Side-chain changes in a minibinder against a HEPN domain-containing protein

The target is a HEPN domain-containing protein, modelled with this sequence: MDDKLKWCFSKKGVRLIEPNENLAREYLKSAEETLLVLKDIKERSNMWLATTKYYCEYFAVYALLMRLGIKSEIHDCTIEIIKFLEKESIIEKGIAKVLEHDKELRIDNQYYLKNKRVAVSYNSLRDLILKMKERINIITNEKVGEIREKIRKLVSEAFQ

The starting minibinder is: MTAEELERSARRQAARMDASFDRREALAGGSEYLDDVRRFRREFRRSAAEIIEVIQEEARRAQ

Predicted structure:
Amino acid sequence: MDDKLKWCFSKKGVRLIEPNENLAREYLKSAEETLLVLKDIKERSNMWLATTKYYCEYFAVYALLMRLGIKSEIHDCTIEIIKFLEKESIIEKGIAKVLEHDKELRIDNQYYLKNKRVAVSYNSLRDLILKMKERINIITNEKVGEIREKIRKLVSEAFQ
Amino acid sequence: MTAEELERSARRQAARMDASFDRREALAGGSEYLDDVRRFRREFRRSAAEIIEVIQEEARRAQ
Repeated sequence: MDDKLKWCFSKKGVRLIEPNENLAREYLKSAEETLLVLKDIKERSNMWLATTKYYCEYFAVYALLMRLGIKSEIHDCTIEIIKFLEKESIIEKGIAKVLEHDKELRIDNQYYLKNKRVAVSYNSLRDLILKMKERINIITNEKVGEIREKIRKLVSEAFQ
Repeated sequence: MTAEELERSARRQAARMDASFDRREALAGGSEYLDDVRRFRREFRRSAAEIIEVIQEEARRAQ
């Protein structure tokens, strides 16, 4: 876990940048709008369901990254960052596992056309969005600085 | 739901999702996140186009 996260920083362009609370809030709104789109999918297209579900989750978690000022360019590295945040008890465990599963489900349905059934729990997606919103609103700039410093130390140790 | 209704619904849904990127791009201006917002938008557009193409192909086979 730490080795893949370090690889993300050293090789895949993950870095610390200026936190952006306004963008974070807009990504939360986008996740809410995506949830409404998901509810409007009347035809049970597994491709649309998988894609829309995953984007809903991704926008919600990426909102937290924007609050923390973490820039991530690929989906796998975003997931590794979420695993780190779970390990540090910033967010509840299990979110990264959901993202991994739903990323694979999107790939299977959209790119491999496997037409795998997509189960959607609207309450679970709403809960994820609310949890991210709560964390973004409650977390102090001091705590954000502490999290960023832990990441800097982790990355520095990897290069030493 | 008819193939025409399905395609129209998918295009409406894709347009709603795409429009949400306008405000994100505006808010990202001057930020190092701007290229991420633009990348997400391109990825979404590609995904939506592929899904709509499958809907159209299925409609052609049904004729």

All structures, and all judgements of whether a change strengthens, weakens or preserves binding, are computed rather than measured.

The first trial applies D36R/S47T to the starting design, which serves as the reference until a variant surpasses it. On the binder's second helix, Asp36 lies against target Lys71, and Ser47 hydrogen-bonds to target Arg106 and Gln110. The variant is predicted to bind far less strongly. It has no reliable bound structure, so its contacts cannot be read. Repulsion between the new arginine and Lys71 is plausible, but the threonine may also contribute.

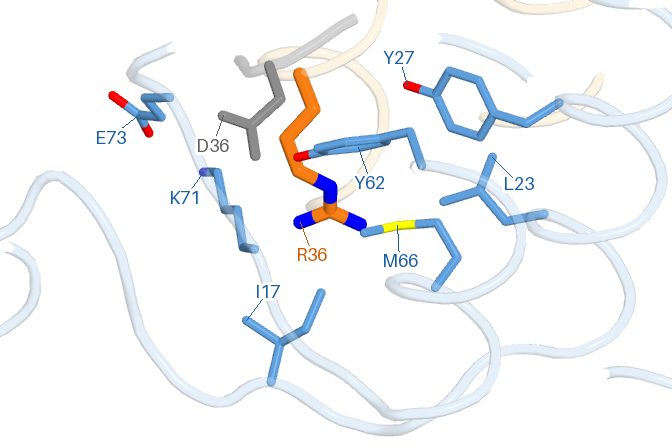
D36R is shown near target Tyr62, Lys71 and Glu73, with the old side chain gray, the new one orange and target residues blue. Each close-up shows one of several predicted models, with close polar atoms joined by dashes; the discussion ignores those that don't recur across predictions.

L27Y/E50Y replaces first-helix Leu27, which touches target Glu26, and second-helix Glu50, which hydrogen-bonds to target Gln110. Predicted binding is greatly weakened relative to the reference. The tyrosines meet the same partners, but the hydrogen bond is gone, and binder Arg23, Arg24 and Ala28 each lose some packing. Those losses cluster around position 27, suggesting that a ring there may unsettle the first helix.

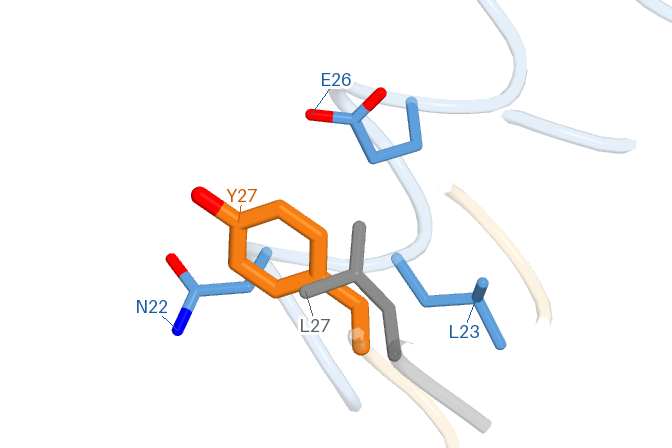
L27Y is shown with target Asn22, Leu23 and Glu26.

A28R/V37R puts arginines in place of binder Ala28, which rests on target Leu23, and binder Val37, which rests on target Tyr27. Taken together, the changes appear to disfavor binding strongly in the model. Arg37 still meets Tyr27, but Arg28 only grazes target Asn20 and Asn22, and binder Arg23 loses its salt bridge to target Glu26. Long, charged side chains probably suit this largely nonpolar patch poorly.

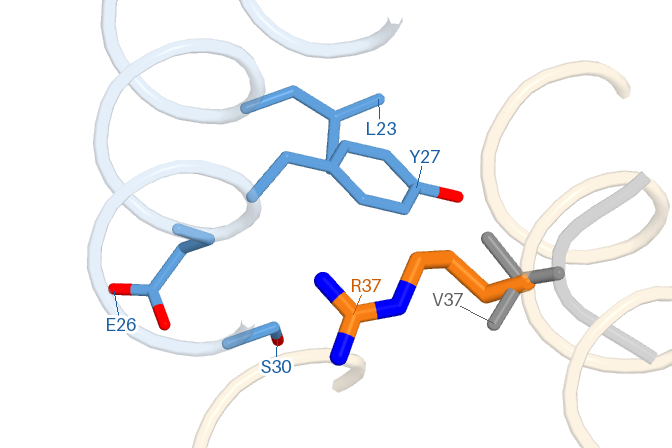
V37R is shown with target Leu23, Glu26, Tyr27 and Ser30.

M17I/A48V alters both helices. Binder Met17 contacts target Thr34, Val37 and Tyr55, while binder Ala48 contacts target Trp48. The computed verdict is beneficial, and the variant becomes the reference. The isoleucine exchanges Tyr55 for target Phe59, the valine stays on Trp48, and binder Ser20 gains a hydrogen bond to target Ser30. Branched side chains may fill this hydrophobic surface more snugly, although neither change can be credited alone.

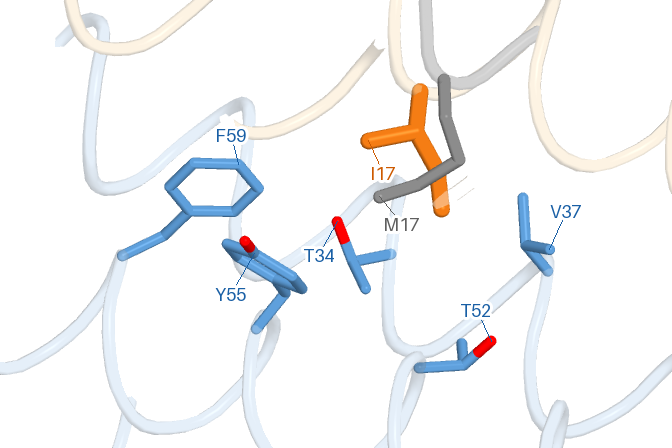
M17I is shown with target Thr34, Val37, Tyr55 and Phe59.

D36Y replaces a binder aspartate that now hydrogen-bonds to target Tyr62 and touches Lys71, close to the like charge of target Glu73. The variant is expected to bind less strongly. The tyrosine bonds to target Tyr58 and lies against Tyr62 and Glu73, while binder Val37, Arg39 and Phe40 each lose some packing. The ring may crowd these neighbours, and it removes a negative charge from beside Lys71.

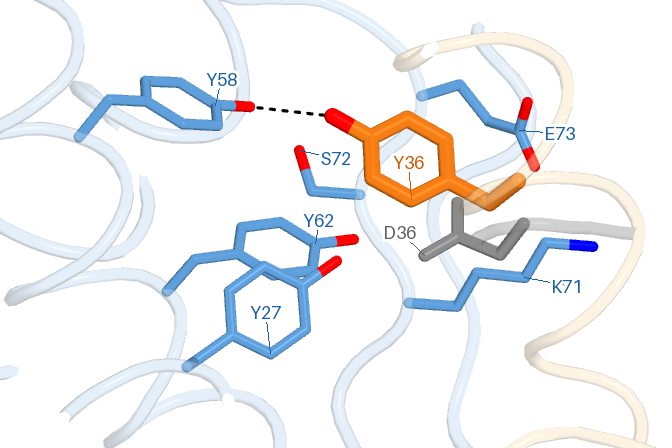
D36Y is shown with target Tyr58, Tyr62, Lys71 and Glu73.

Q13E/V37Y changes binder Gln13, which touches target Val37 and hydrogen-bonds to target Trp48, along with binder Val37, now against target Leu23. Computed binding falls far below the reference. The complex cannot be modelled with confidence, leaving the cause uncertain. An acid near target Asp40 could be repelled, or the tyrosine could be too large for the valine's place.

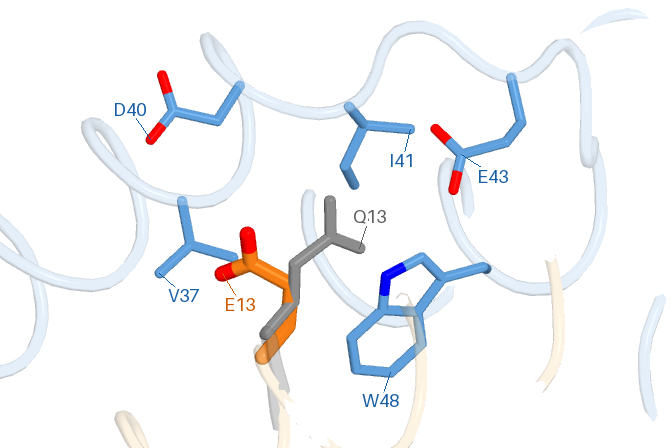
Q13E, laid onto the reference pose, is shown with target Val37, Asp40 and Trp48.

I17L/R24H lies on the first helix, where Ile17 touches target Thr34, Val37 and Phe59. Binder Arg24 runs along target Leu23, Glu26 and Tyr27 and hydrogen-bonds to Ser30. As a pair, the changes appear neutral for predicted binding, and the reference stands. The leucine loses Phe59, but the histidine reaches it while keeping Tyr27 and the Ser30 bond. Histidine may thus do enough of the arginine's work, even though binder Ser20 lets go of Ser30.

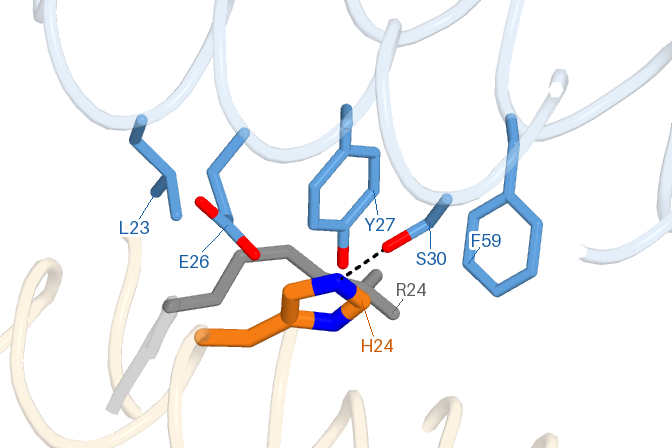
R24H is shown with target Tyr27, Ser30 and Phe59.

I17F/R24M changes the same two residues, the isoleucine on the target's hydrophobic surface and the arginine bonded to target Ser30. The modelled verdict is detrimental. Met24 lies on target Leu23, Tyr27 and Phe59 without bonding to Ser30, and Phe17 misses Phe59. Binder Gln13 also loses its bond to target Trp48, and Ala14 its contact with that ring. Either the missing polar group or the added bulk could be responsible.

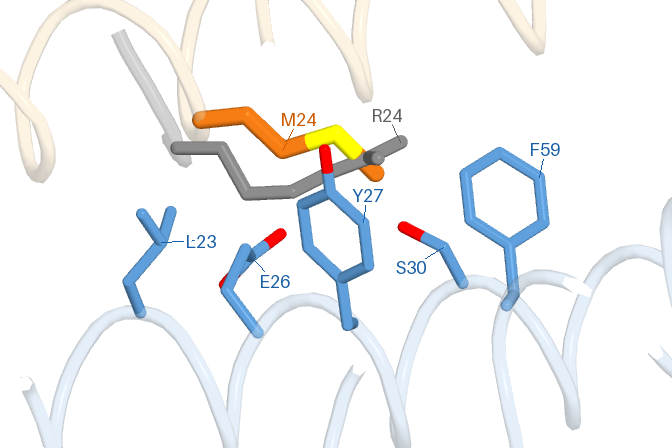
R24M is shown with target Leu23, Tyr27, Ser30 and Phe59.

E50G removes a second-helix side chain that hydrogen-bonds to target Gln110 and Tyr111. The variant is predicted to bind about as strongly and is not adopted. Glycine makes no lasting contact, and binder Glu43 loses a bond to target Tyr55. These polar interactions may gain little over the bonds the same groups can make with water.

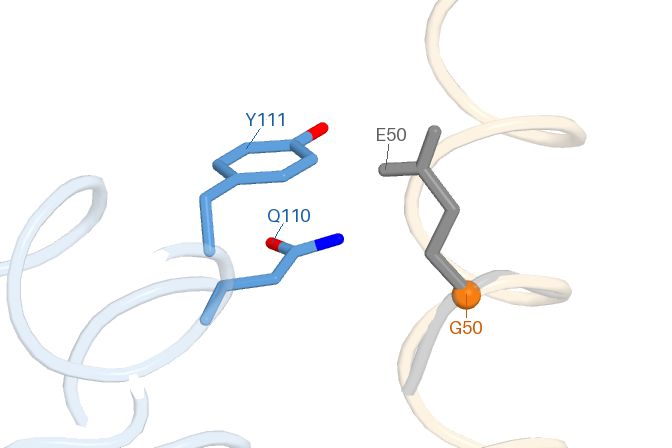
E50G is shown with target Gln110 and Tyr111.

F21D places an acid where the first helix presents a phenylalanine to target Phe59. Predicted binding is greatly weakened relative to the reference, and no trustworthy arrangement of the complex emerges. The likely cost is twofold: an aromatic contact disappears, and a charge that prefers water faces a nonpolar ring.

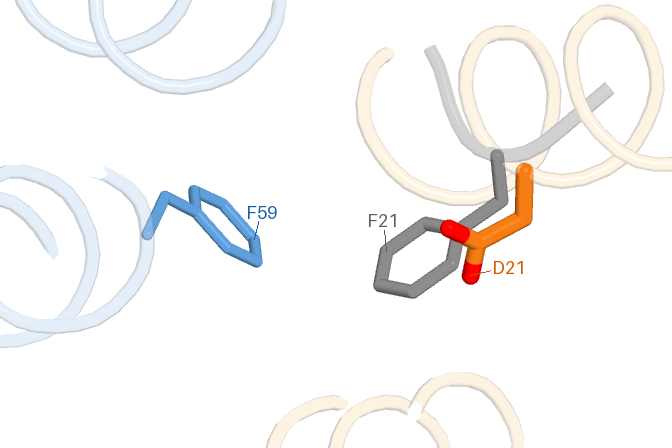
F21D, laid onto the reference pose, is shown with target Phe59.

I17V/F40N shortens binder Ile17, on target Thr34, Val37 and Phe59, and replaces second-helix Phe40, which sits among target Tyr27, Tyr55, Tyr58, Phe59 and Tyr62. Together the changes appear binding-neutral in the model, and neither is kept. The valine retains the isoleucine's partners, while Asn40 hydrogen-bonds to Tyr27 and Tyr58 and binder Arg39 gains bonds nearby. Tyrosines offer hydroxyls as well as rings, so polar contacts may offset the lost packing.

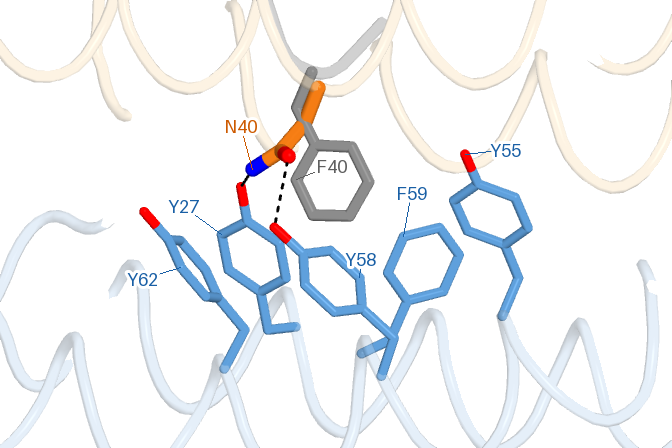
F40N is shown with target Tyr27, Tyr55, Tyr58, Phe59 and Tyr62.

S9Y/S47I replaces two binder serines, Ser9 hydrogen-bonded to target Glu43 and Ser47 to target Arg106 and Gln110. The computed verdict is detrimental. Tyr9 reaches target Asp40, Ile41 and Arg44, but binder Gln13 loses its bond to target Trp48. Ile47 touches target Tyr55 and keeps only the backbone bond to Gln110. The lost hydrogen bonds may outweigh the new contacts, though the two changes cannot be separated.

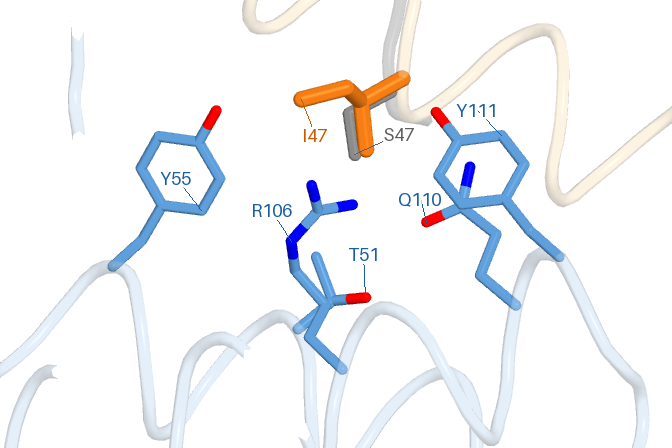
S47I is shown with target Tyr55, Arg106 and Gln110.

L6M changes a leucine near the binder's amino terminus that touches target Glu43. The variant is expected to bind about as strongly, so leucine stays. Methionine finds no stable partner, which suggests that this peripheral contact contributes little.

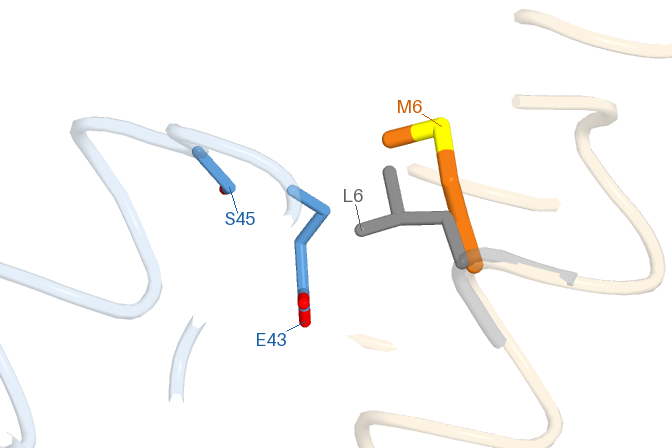
L6M is shown with target Glu43 and Ser45.

A10V enlarges a first-helix alanine that only just reaches target Trp48. Predicted binding is improved, and the variant becomes the reference. Valine now sits against the tryptophan. Its extra methyl groups probably close a gap and cover more of the broad nonpolar ring, and here the gain can be assigned to a single change.

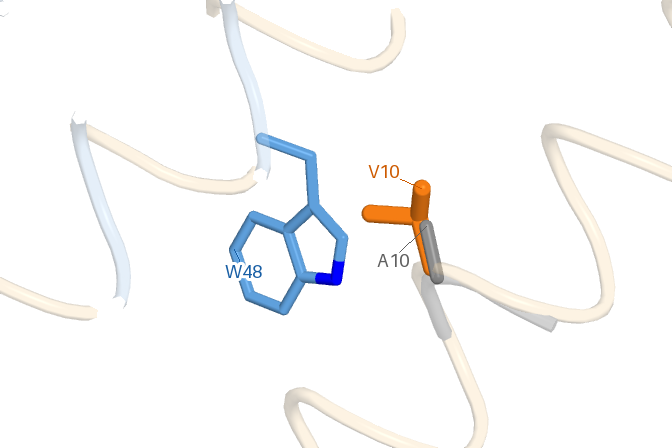
A10V is shown with target Trp48.

F44I replaces a second-helix phenylalanine lying against target Tyr55. Taken on its own, the change appears neutral for predicted binding and is not carried forward. Isoleucine keeps Tyr55 and adds target Phe59, so the position seems to manage with nonpolar bulk in place of a ring.

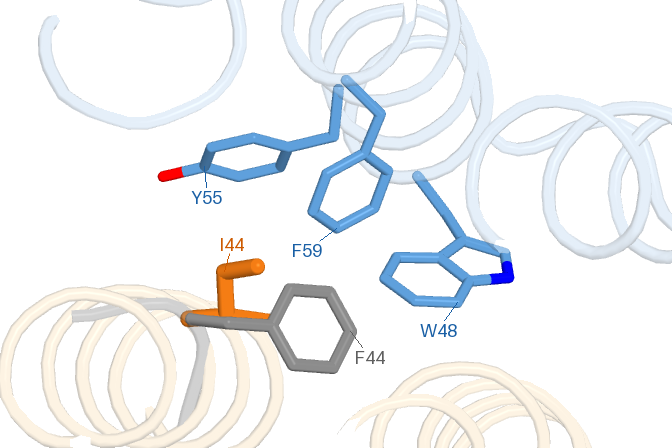
F44I is shown with target Trp48, Tyr55 and Phe59.

L27A/F40L trims binder Leu27, which touches target Asn22 and Glu26, and binder Phe40, in the target's aromatic cluster. The modelled verdict is beneficial, and both changes enter the reference. Ala27 settles on target Leu23, and Leu40 keeps target Tyr27, Tyr58 and Phe59. Binder Ile17 also reaches target Trp48, and binder Arg24 gains packing on target Ser30 and Phe59. Smaller side chains may let the helices seat more closely, although the share of each change is unknown.

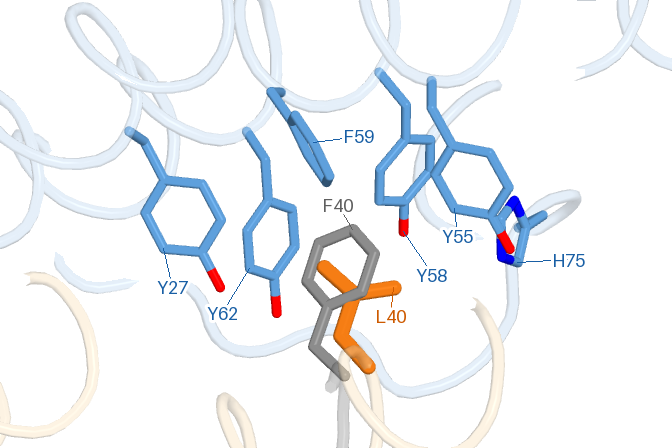
F40L is shown with target Tyr27, Tyr58, Phe59 and Tyr62.

I51Q introduces an amide where binder Ile51 touches target Met47, Trp48, Thr51 and Gln110. The variant is predicted to bind about as strongly, leaving the reference in place. Glutamine keeps most of the packing and hydrogen-bonds to Thr51 and Gln110. At this partly polar site, the bonds probably balance the loss of hydrophobic character.

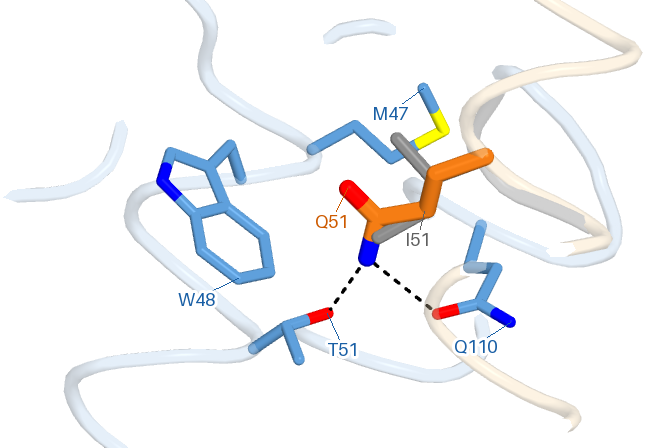
I51Q is shown with target Met47, Trp48, Thr51 and Gln110.

A14Y/S47N changes binder Ala14, against target Trp48, and binder Ser47, bonded to target Arg106 and Gln110. Computed binding is essentially unchanged relative to the reference, which is retained. Tyr14 stays on Trp48, though binder Phe44 loses that contact. Asn47 keeps the backbone bond to Gln110 and bonds to target Tyr55 and Tyr111, suggesting that other polar partners can stand in for Arg106.

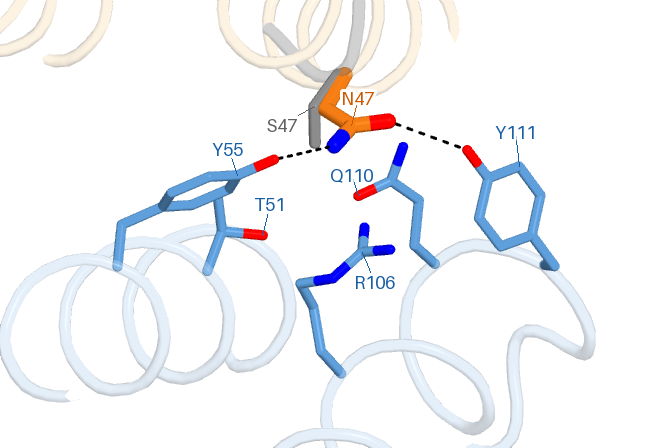
S47N is shown with target Tyr55, Arg106, Gln110 and Tyr111.

S20Q lengthens a first-helix serine that touches and hydrogen-bonds to target Ser30. The predicted effect is inconsequential, and serine is kept. Glutamine loses the bond but lies against both Ser30 and target Glu33, apparently an even exchange.

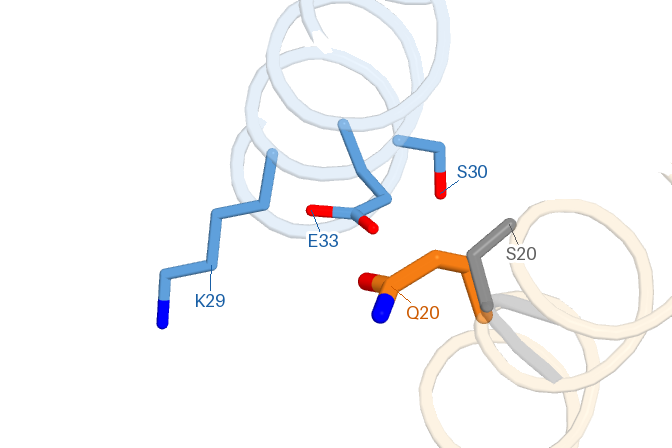
S20Q is shown with target Lys29, Ser30 and Glu33.

The best design of the series carries A10V/M17I/L27A/F40L/A48V. Its interface is modelled with confidence, and it is predicted to bind far better than the starting design.

Its sequence is: MTAEELERSVRRQAARIDASFDRREAAAGGSEYLDDVRRLRREFRRSVAEIIEVIQEEARRAQ

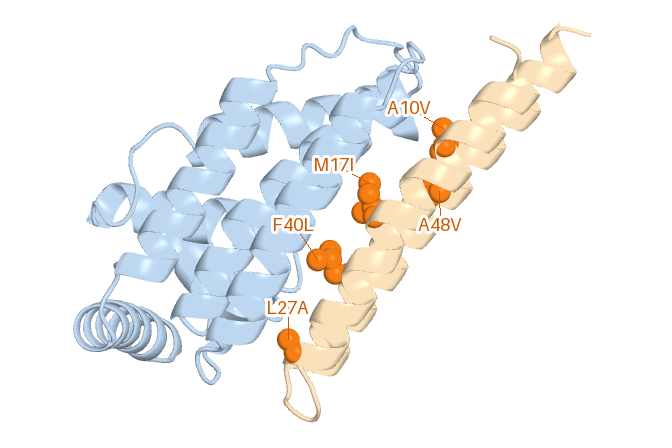
The final complex is shown with the target pale blue, the binder pale orange and the side chains that differ from the start as orange spheres.

Against this target, the predictions favor compact hydrophobic side chains facing the target's aromatic residues. Binder Val10, Ile17 and Val48 gather around target Trp48, with the clearest evidence for Val10. Binder Phe21 covers target Phe59, and Leu40, favored together with a small Ala27, fits among target Tyr27, Tyr58 and Phe59. Rings appear dispensable at binder positions 40 and 44.

Around this core, the predictions favor keeping several polar binder residues: Asp36 beside target Tyr62 and Lys71 and, on the weaker evidence of paired changes, Gln13 at target Trp48, arginine or histidine at position 24 for target Ser30, and serine or asparagine at position 47 near target Gln110. Binder positions 6, 20, 50 and 51 tolerate the replacements tried. The predictions argue against an acid at binder position 21 and a bulky residue at 36. Less certainly, they also disfavor an acid at 13, a ring at 27, arginine at 28 or 37, tyrosine at 37, and a beta-branched side chain at 47.